# Tuning a nanobody against a YlbF family regulator

The target is a YlbF family regulator from Verrucomicrobiota, or possibly one domain of it: MTLLAETSAVMTKTRELCAAIAGDEHFSRLQKDVERFLEDDCARLMYKTVHERGEELHQKQHAGIKLAPTEIGEFEAARDELMRNEVASSFLEAQGELEAMQRTIGKYITMTLELGRVPTEGELAESEGGCCGGGGGGGGCCS

The starting binder is a 113-residue nanobody: DVQLQASGGGSVQAGGSLRLSCVASQNISEFIGIGWYRQVPGSQRERVALIAVAFIKYAGSVEGRFTISRDNAKNSIYLQMNNLKPEDSAVYYCRAIRYDDYWGQGTQVTVSS

In silico complex, binder last:
């Protein structure tokens, strides 16, 4: 029997994990928040405005052009307006939570293959914060 | 300024299959929504399938028969349509969303009994 056999313990638990995700009420709410944003022209316009103004400021910084206080103020005002829009802010939260769930589950799998055991929450946190796992001493490991 | 080119439509008998393709002029990996819609004359467009962020949704009438997919390397969006019914006859449009909506020109699917 292989690890990917239909009846293997690995595949049985994988399907149980997927069922837990699919049945989760919070997951369903996050999906609805994303769908609502995709159909809300006003929220998407606010999102676009923030992106475009942010990109303009970023390009000016890289070109060495001084940013005017009014340009910064207009960007910050647009960002603040976006965050006050419930549809847009709910979308941003949902996007972040869905991506974090995928990343965290994937990291558990990847680290289990690397370690040959289930990683601790501390080990997961360390791998997000640095390029090297913990360990004693060796300066210069990931600089 | 994203352009979408839809293709793959045609005539098929009930129970048959078709695969629709939609090629984008830009990298589709950054889009937050990608989907297929269909429209019969005199009706509003209806959503058939959606890829959004980290999930996929289907219209109930096509669930289990249609599969949406994407190939970021080819900037392409697909709709595999199996077990086609006369009720599936429509013009099919691909849609991509980054900030603005972008729509393909449509491809006709005709299913005869």
């Amino acid at each position: 029997m292989t690890l990917l056999a239909e009846t293997s313990a690995v595949m049985t638990k994988t399907r149980e994990l997927c069922a837990a995700i699919a049945g989760d009420e919070h997951f369903s709410r996050l999906q609805k928040d994303v769908e609502r944003f995709l159909e809300d022209d006003c929220a998407r316009l606010m999102y676009k405005t923030v992106h475009e103004r942010g990109e303009e400021l970023h390009q000016k910084q890289h070109a060495g052009i001084k940013l005017a206080p009014t340009e910064i103020g207009e960007f910050e005002a647009a960002r603040d307006e976006l965050m006050r829009n419930e549809v847009a802010s709910s979308f941003l939260e949902a996007q972040g939570e869905l991506e974090a769930m995928q990343r965290t589950i994937g990291k558990y799998i990847t680290m289990t293959l690397e370690l040959g055991r289930v990683p601790t929450e501390g080990e997961l946190a360390e791998s997000e914060g640095g390029c090297c796992g913990g360990g004693g001493g060796g300066g210069g490991c990931c600089s | 300024d994203v352009q979408l080119q839809a293709s793959g439509g045609g005539s098929v008998q009930a129970g048959g299959s078709l695969r629709l393709s939609c090629v984008a002029s830009q990298n589709i990996s950054e889009f937050i929504g990608i989907g297929w819609y269909r429209q019969v004359p005199g009706s509003q467009r209806e959503r058939v399938a959606l890829i959004a962020v980290a999930f996929i949704k289907y219209a109930g009438s096509v669930e289990g028969r249609f599969t949406i997919s994407r190939d970021n390397a080819k900037n392409s969006i697909y709709l595999q349509m199996n077990n086609l019914k006369p009720e599936d006859s429509a013009v099919y449009y691909c849609r991509a969303i980054r900030y603005d909506d972008y729509w393909g020109q449509g491809t006709q699917v005709t299913v005869s009994s």

Numbering runs sequentially along each chain, with no antibody scheme. The target's site is helical, mixing hydrophobic residues (V34, F37, L38, Y47, F91, L98) with acidic E35, E39 and D41, basic R44 and K48, and polar Q31, H51, Q95 and Q102. The nanobody meets it with all three CDR loops, while its framework R47 forms a salt bridge with target E35.

All structures and binding outcomes here are computed predictions, not measurements. Each mutant is built on the best design so far and compared with it. Mutations are always in the binder, and the residues they touch are the target's.

## 1. V53→K and F55→Y

In CDR2, V53 rests against V34 and Q95, and F55 against Q31, V34, E35 and L98. The mutant ranks lower than the start.

K53 reaches L98 and forms a salt bridge with E99, while Y55 hydrogen-bonds to E35 and meets L38. Neither touches V34, and salt bridges from binder R47 and R95 disappear. The new polar contacts probably fail to repay those losses.

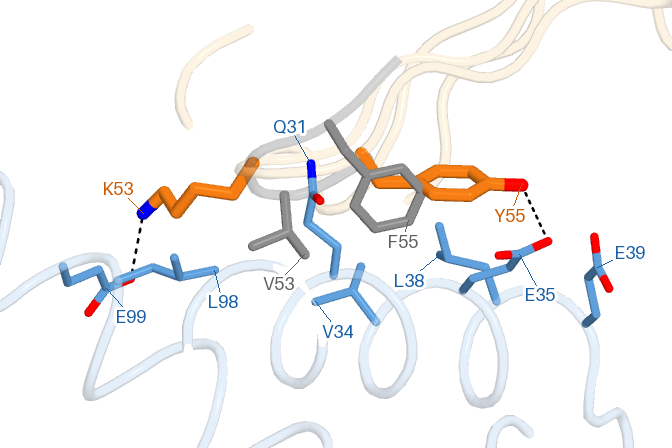
V53→K and F55→Y near target V34, E35 and E99, with the old binder laid onto the new pose; old side chains are gray, new ones orange and target residues blue. The close-ups each come from a single predicted structure, whose polar contacts are dashed; some don't hold up in repeat predictions, and the text doesn't count them.

## 2. F55→P and Y99→R

F55 covers the patch around V34. In CDR3, Y99 lies along Y47, K48 and H51, with a hydrogen bond to H51 and a backbone hydrogen bond to R44. Replacing both is predicted to impair binding severely.

No reliable pose emerges. Losing both rings may be too much, and arginine would bring positive charge close to K48.

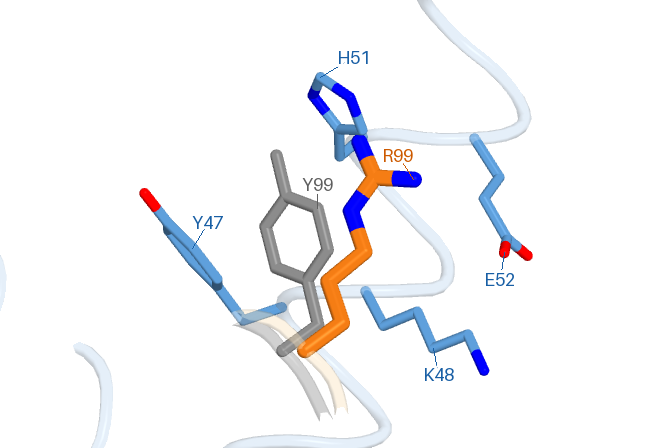
Y99→R beside target Y47, K48 and H51, with the mutant laid onto the earlier pose.

## 3. L50→H and R98→A

L50 in CDR2 contacts L38, while R98 in CDR3 has no consistent partner. This pair ranks lower.

H50 exchanges the L38 contact for a hydrogen bond to E35, and A98 only grazes R44. Binder R95 also loses its salt bridge with E39. Giving up leucine-to-leucine packing is a plausible cost, though the alanine may contribute.

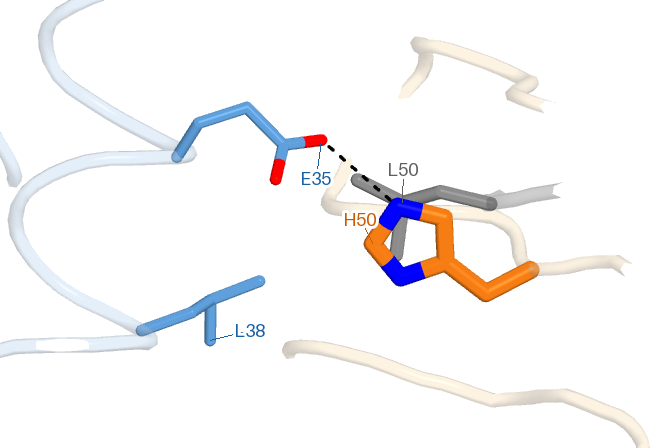
L50→H near target E35 and L38.

## 4. G33→F and V53→Y

G33 in CDR1 just brushes L38, and V53 sits against V34 and Q95. With aromatic rings at both positions, the mutant ranks far lower.

It has no trustworthy placement on the target. Crowding is a reasonable guess, particularly where glycine had no side chain to accommodate.

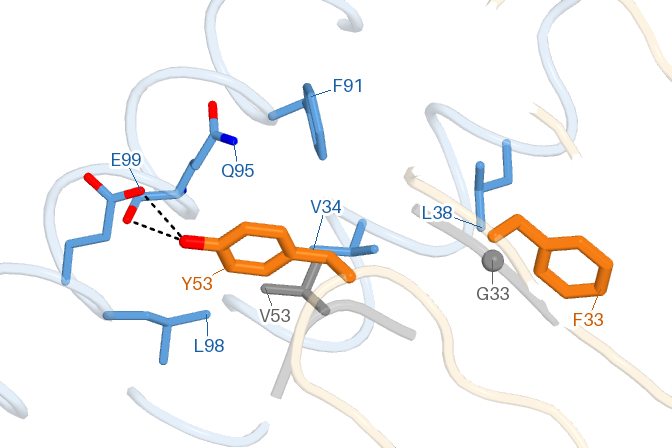
G33→F and V53→Y near target V34, L38 and Q95.

## 5. I97→V and Y99→F

I97 in CDR3 touches L38 and R44, and Y99 hydrogen-bonds to H51 while lying against Y47 and K48. Trimming both is predicted to improve binding, and this becomes the best design so far.

V97 keeps the same partners. F99 retains the ring contacts and the backbone bond to R44, giving up the H51 hydrogen bond. The hydroxyl thus looks dispensable, but the contacts do not explain the gain.

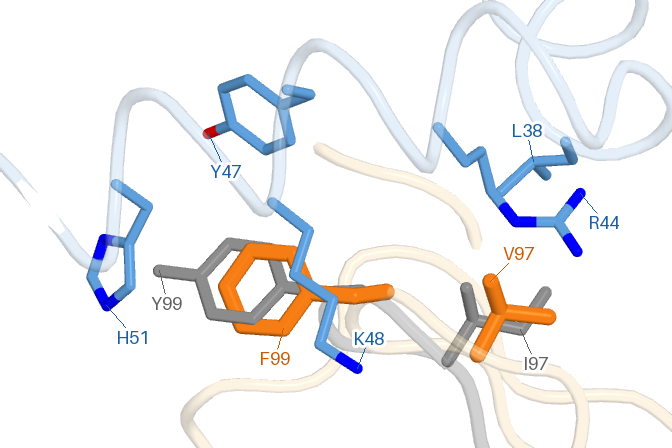
I97→V and Y99→F among target L38, R44, Y47, K48 and H51.

## 6. V53→L and D101→E

V53 contacts V34 and Q95. D101 in CDR3 forms a salt bridge with R44 but also sits near the like-charged D41. The mutant ranks higher, and both mutations carry forward.

L53 keeps valine's partners, and binder K57 gains a hydrogen bond to Q31. E101 loses the salt bridge and remains near D41. Leucine may fill its space better, although the two mutations cannot be separated.

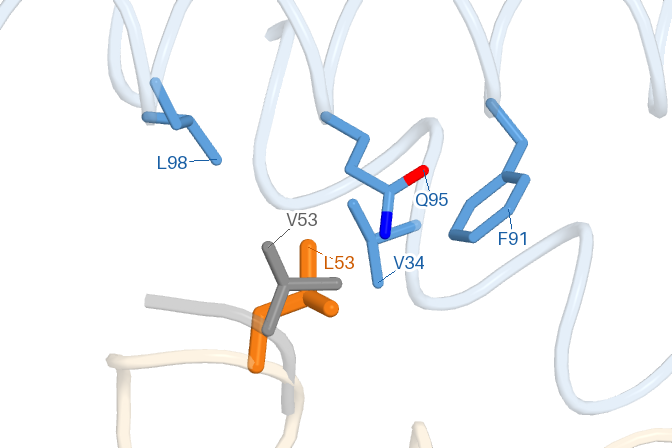
V53→L near target V34, F91, Q95 and L98.

## 7. L50→V and D100→Q

L50 leans on L38, and D100 in CDR3 makes a salt bridge with K48. Predicted binding is impaired.

V50 hardly reaches L38, and Q100 only skims R44 and K48. The shorter side chain and the missing charge could each account for the drop.

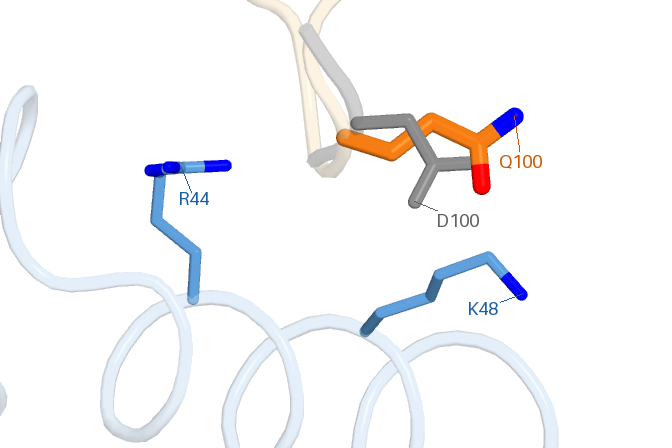
D100→Q beside target R44 and K48.

## 8. L50→R and F99→V

These mutations replace the leucine against L38 and the ring along Y47, K48 and H51. The result ranks far lower.

R50 forms salt bridges with E35 and E39 in place of its L38 contact. V99 still touches K48 and H51 but loses Y47 and the backbone bond to R44. Even well-matched charges apparently cannot make up for this lost fit.

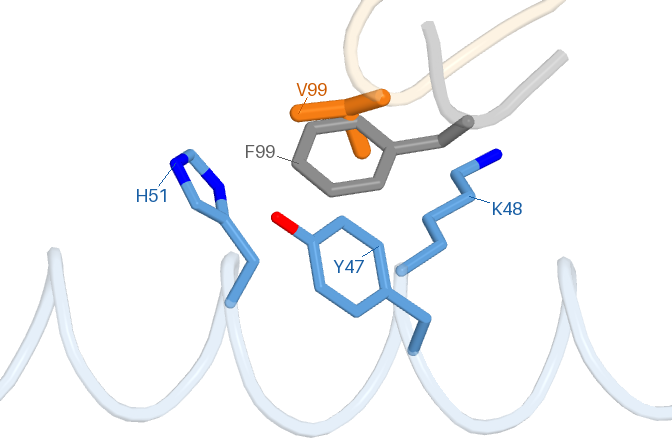
F99→V beside target Y47, K48 and H51.

## 9. F55→W and D100→L

F55 touches Q31, V34 and E35, while D100 pairs with K48. The mutations are predicted to impair binding.

W55 leaves E35 and spreads onto F27, L30 and L98. L100 touches K48 but cannot form a salt bridge, and binder K57 loses its hydrogen bond to Q31. These polar losses may outweigh the wider hydrophobic contact.

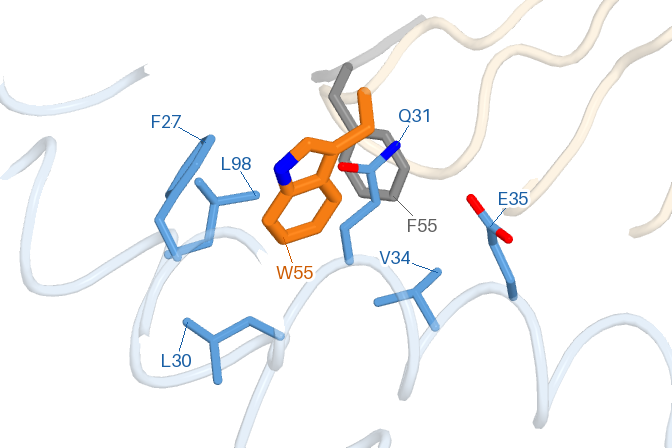
F55→W among target F27, L30, Q31, V34, E35 and L98.

## 10. K57→L and D100→E

K57 in CDR2 hydrogen-bonds to Q31, and D100 is the partner of K48. This mutant ranks lower.

L57 lies against Q31 and E35 without a hydrogen bond, and binder L50 slips off L38. E100 preserves the salt bridge, so suspicion falls on the lost lysine, though glutamate's extra length may also matter.

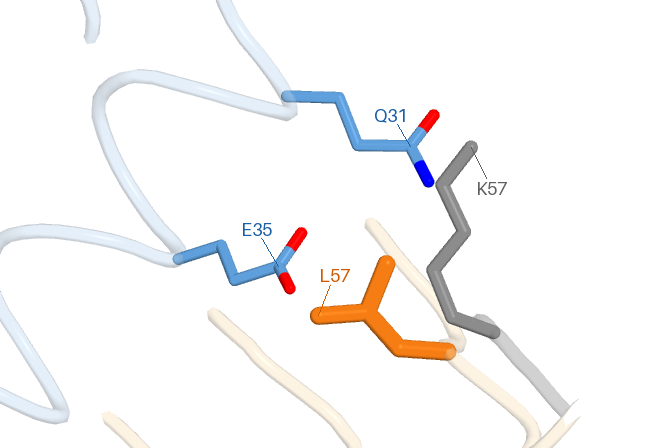
K57→L beside target Q31 and E35.

## 11. G33→E and L53→F

G33 lies at the edge of L38, and L53 rests on V34 and Q95. Predicted binding suffers badly.

There is no dependable pose to inspect. As in mutant 4, position 33 gains a side chain and position 53 a ring, so either could be too bulky. Glutamate would also add negative charge near E39.

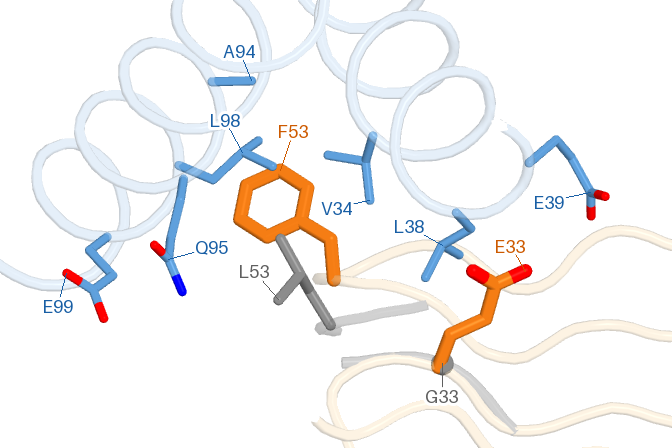
G33→E and L53→F near target V34, L38, E39 and Q95, with the mutant laid onto the earlier pose.

## 12. I28→V and I32→F

In CDR1, I28 makes no lasting contact, while I32 touches L38 and F91. The ranking is essentially unchanged, and neither mutation is kept.

V28 likewise has no steady partner. F32 leaves L38 and settles among the aromatic F37, Y47 and F91, which seems to be a roughly even trade.

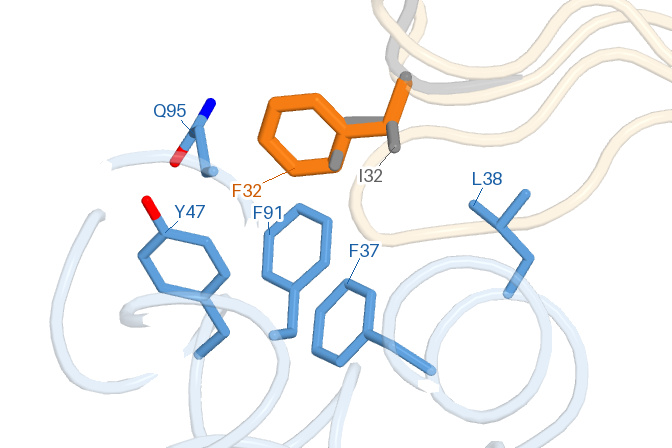
I32→F among target F37, L38, Y47 and F91.

## 13. L50→G and F99→L

L50 supplies a contact with L38, and F99 lines Y47, K48 and H51 while its backbone bonds to R44. The mutant ranks far lower.

G50 has no stable contact. L99 keeps the ring's neighbors but loses the backbone bond, and binder K57 lets go of Q31. Removing the side chain at 50 probably leaves a gap, and leucine may substitute poorly for a flat ring.

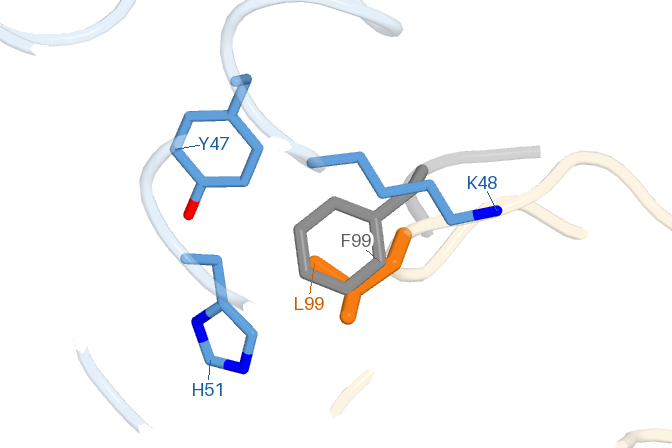
F99→L beside target Y47, K48 and H51.

## 14. A52→P and F99→E

A52 in CDR2 lightly touches V34 and L38, while F99 lies along the Y47–H51 stretch. Together the mutations are predicted to impair binding heavily.

No convincing complex is found. Proline may distort CDR2, and glutamate lacks the ring's broad surface, however suitable its charge looks beside K48.

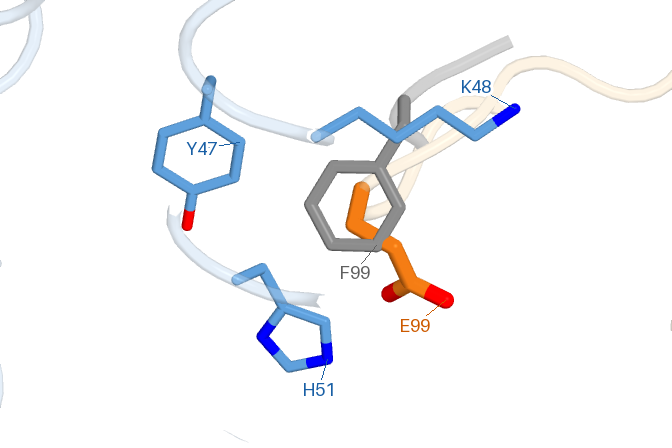
F99→E near target Y47, K48 and H51.

## 15. I32→F and A54→I

I32 contacts L38 and F91, and A54 in CDR2 scarcely reaches Q102. This mutant ranks higher and becomes the best design so far.

F32 again joins F37, Y47 and F91, while I54 gains a hydrophobic contact with L98. Since I32→F made no clear difference alongside I28→V, I54 is the likelier source of the gain, though it is never tested alone.

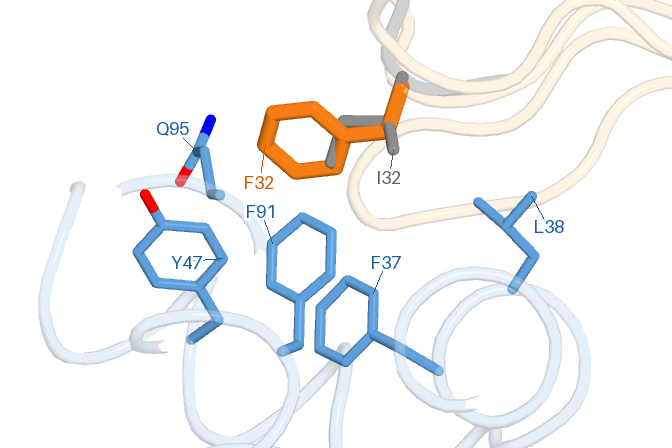
I32→F near target F37, Y47 and F91.

## 16. F55→W and D100→N

F55 now contacts Q31, V34, E35 and L98, and D100 still pairs with K48. The mutant ranks lower.

W55 again extends to F27 and L30 and leaves E35, while binder K57 switches from Q31 to E35. N100 offers K48 only a hydrogen bond. As in mutant 9, the larger ring or the lost charge could be responsible.

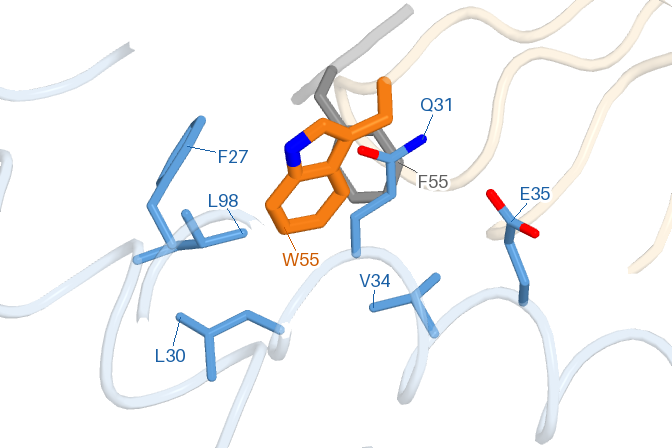
F55→W beside target F27, L30, Q31, V34, E35 and L98.

## 17. F55→H and F99→P

F55 covers V34 and its neighbors, and F99 runs along Y47, K48 and H51. Changing both is predicted to impair binding.

H55 holds on to Q31 alone. P99 loses H51 but touches R44, Y47 and K48 and keeps the backbone bond, which may soften the loss. Reduced hydrophobic coverage is the likely cost.

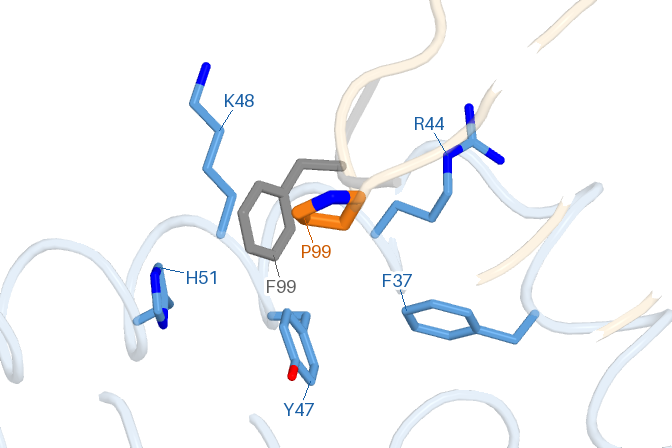
F99→P among target R44, Y47, K48 and H51.

## 18. L53→M and R98→L

L53 sits against V34, F91 and Q95, while R98 brushes F37, R44 and H51. The mutant ranks lower.

M53 keeps leucine's partners, L98 of the binder only grazes R44, and binder F55 loses its contact with target L98. Methionine's flexibility might be a cost, but these small shifts offer no clear explanation.

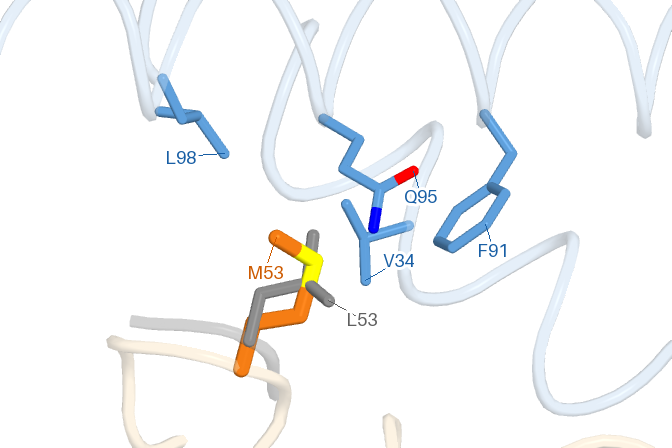
L53→M among target V34, F91, Q95 and L98.

## What this target wants

The best design overall is mutant 15: DVQLQASGGGSVQAGGSLRLSCVASQNISEFFGIGWYRQVPGSQRERVALIALIFIKYAGSVEGRFTISRDNAKNSIYLQMNNLKPEDSAVYYCRAVRFDEYWGQGTQVTVSS

It carries I32→F, V53→L, A54→I, I97→V, Y99→F and D101→E, ranks far higher than the start, and has a confidently predicted interface.

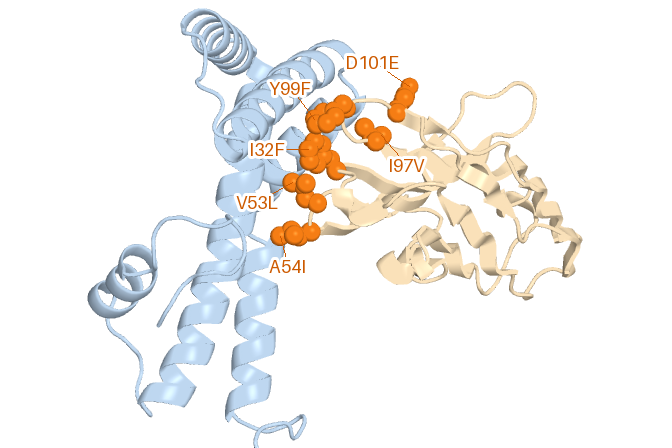
The final complex, with the target pale blue, the binder pale orange and side chains that differ from the start shown as orange spheres.

The predictions favor well-fitted hydrophobic side chains, although every mutation comes in a pair and individual preferences remain inferences. In CDR2, that means leucine at 50 against target L38, leucine at 53 against V34 and F91, isoleucine at 54 against L98, and phenylalanine at 55 over V34. In CDR3, they favor valine at 97 beside L38 and an aromatic ring at 99 along Y47, K48 and H51, with its backbone bonded to R44. Position 32 accepts isoleucine or phenylalanine near F91.

Polar contacts complete the modelled interface: binder R47 with target E35, binder Y37 and R95 with E39, K57 with Q31, and D100 with K48. Every mutant replacing D100 ranks lower, even one that keeps its charge.

The predictions argue against adding bulk at 33 together with a ring at 53, introducing proline at 52 or 55, or removing the ring at 99. They also disfavor trading hydrophobic contact with V34 or L38 for new hydrogen bonds or salt bridges.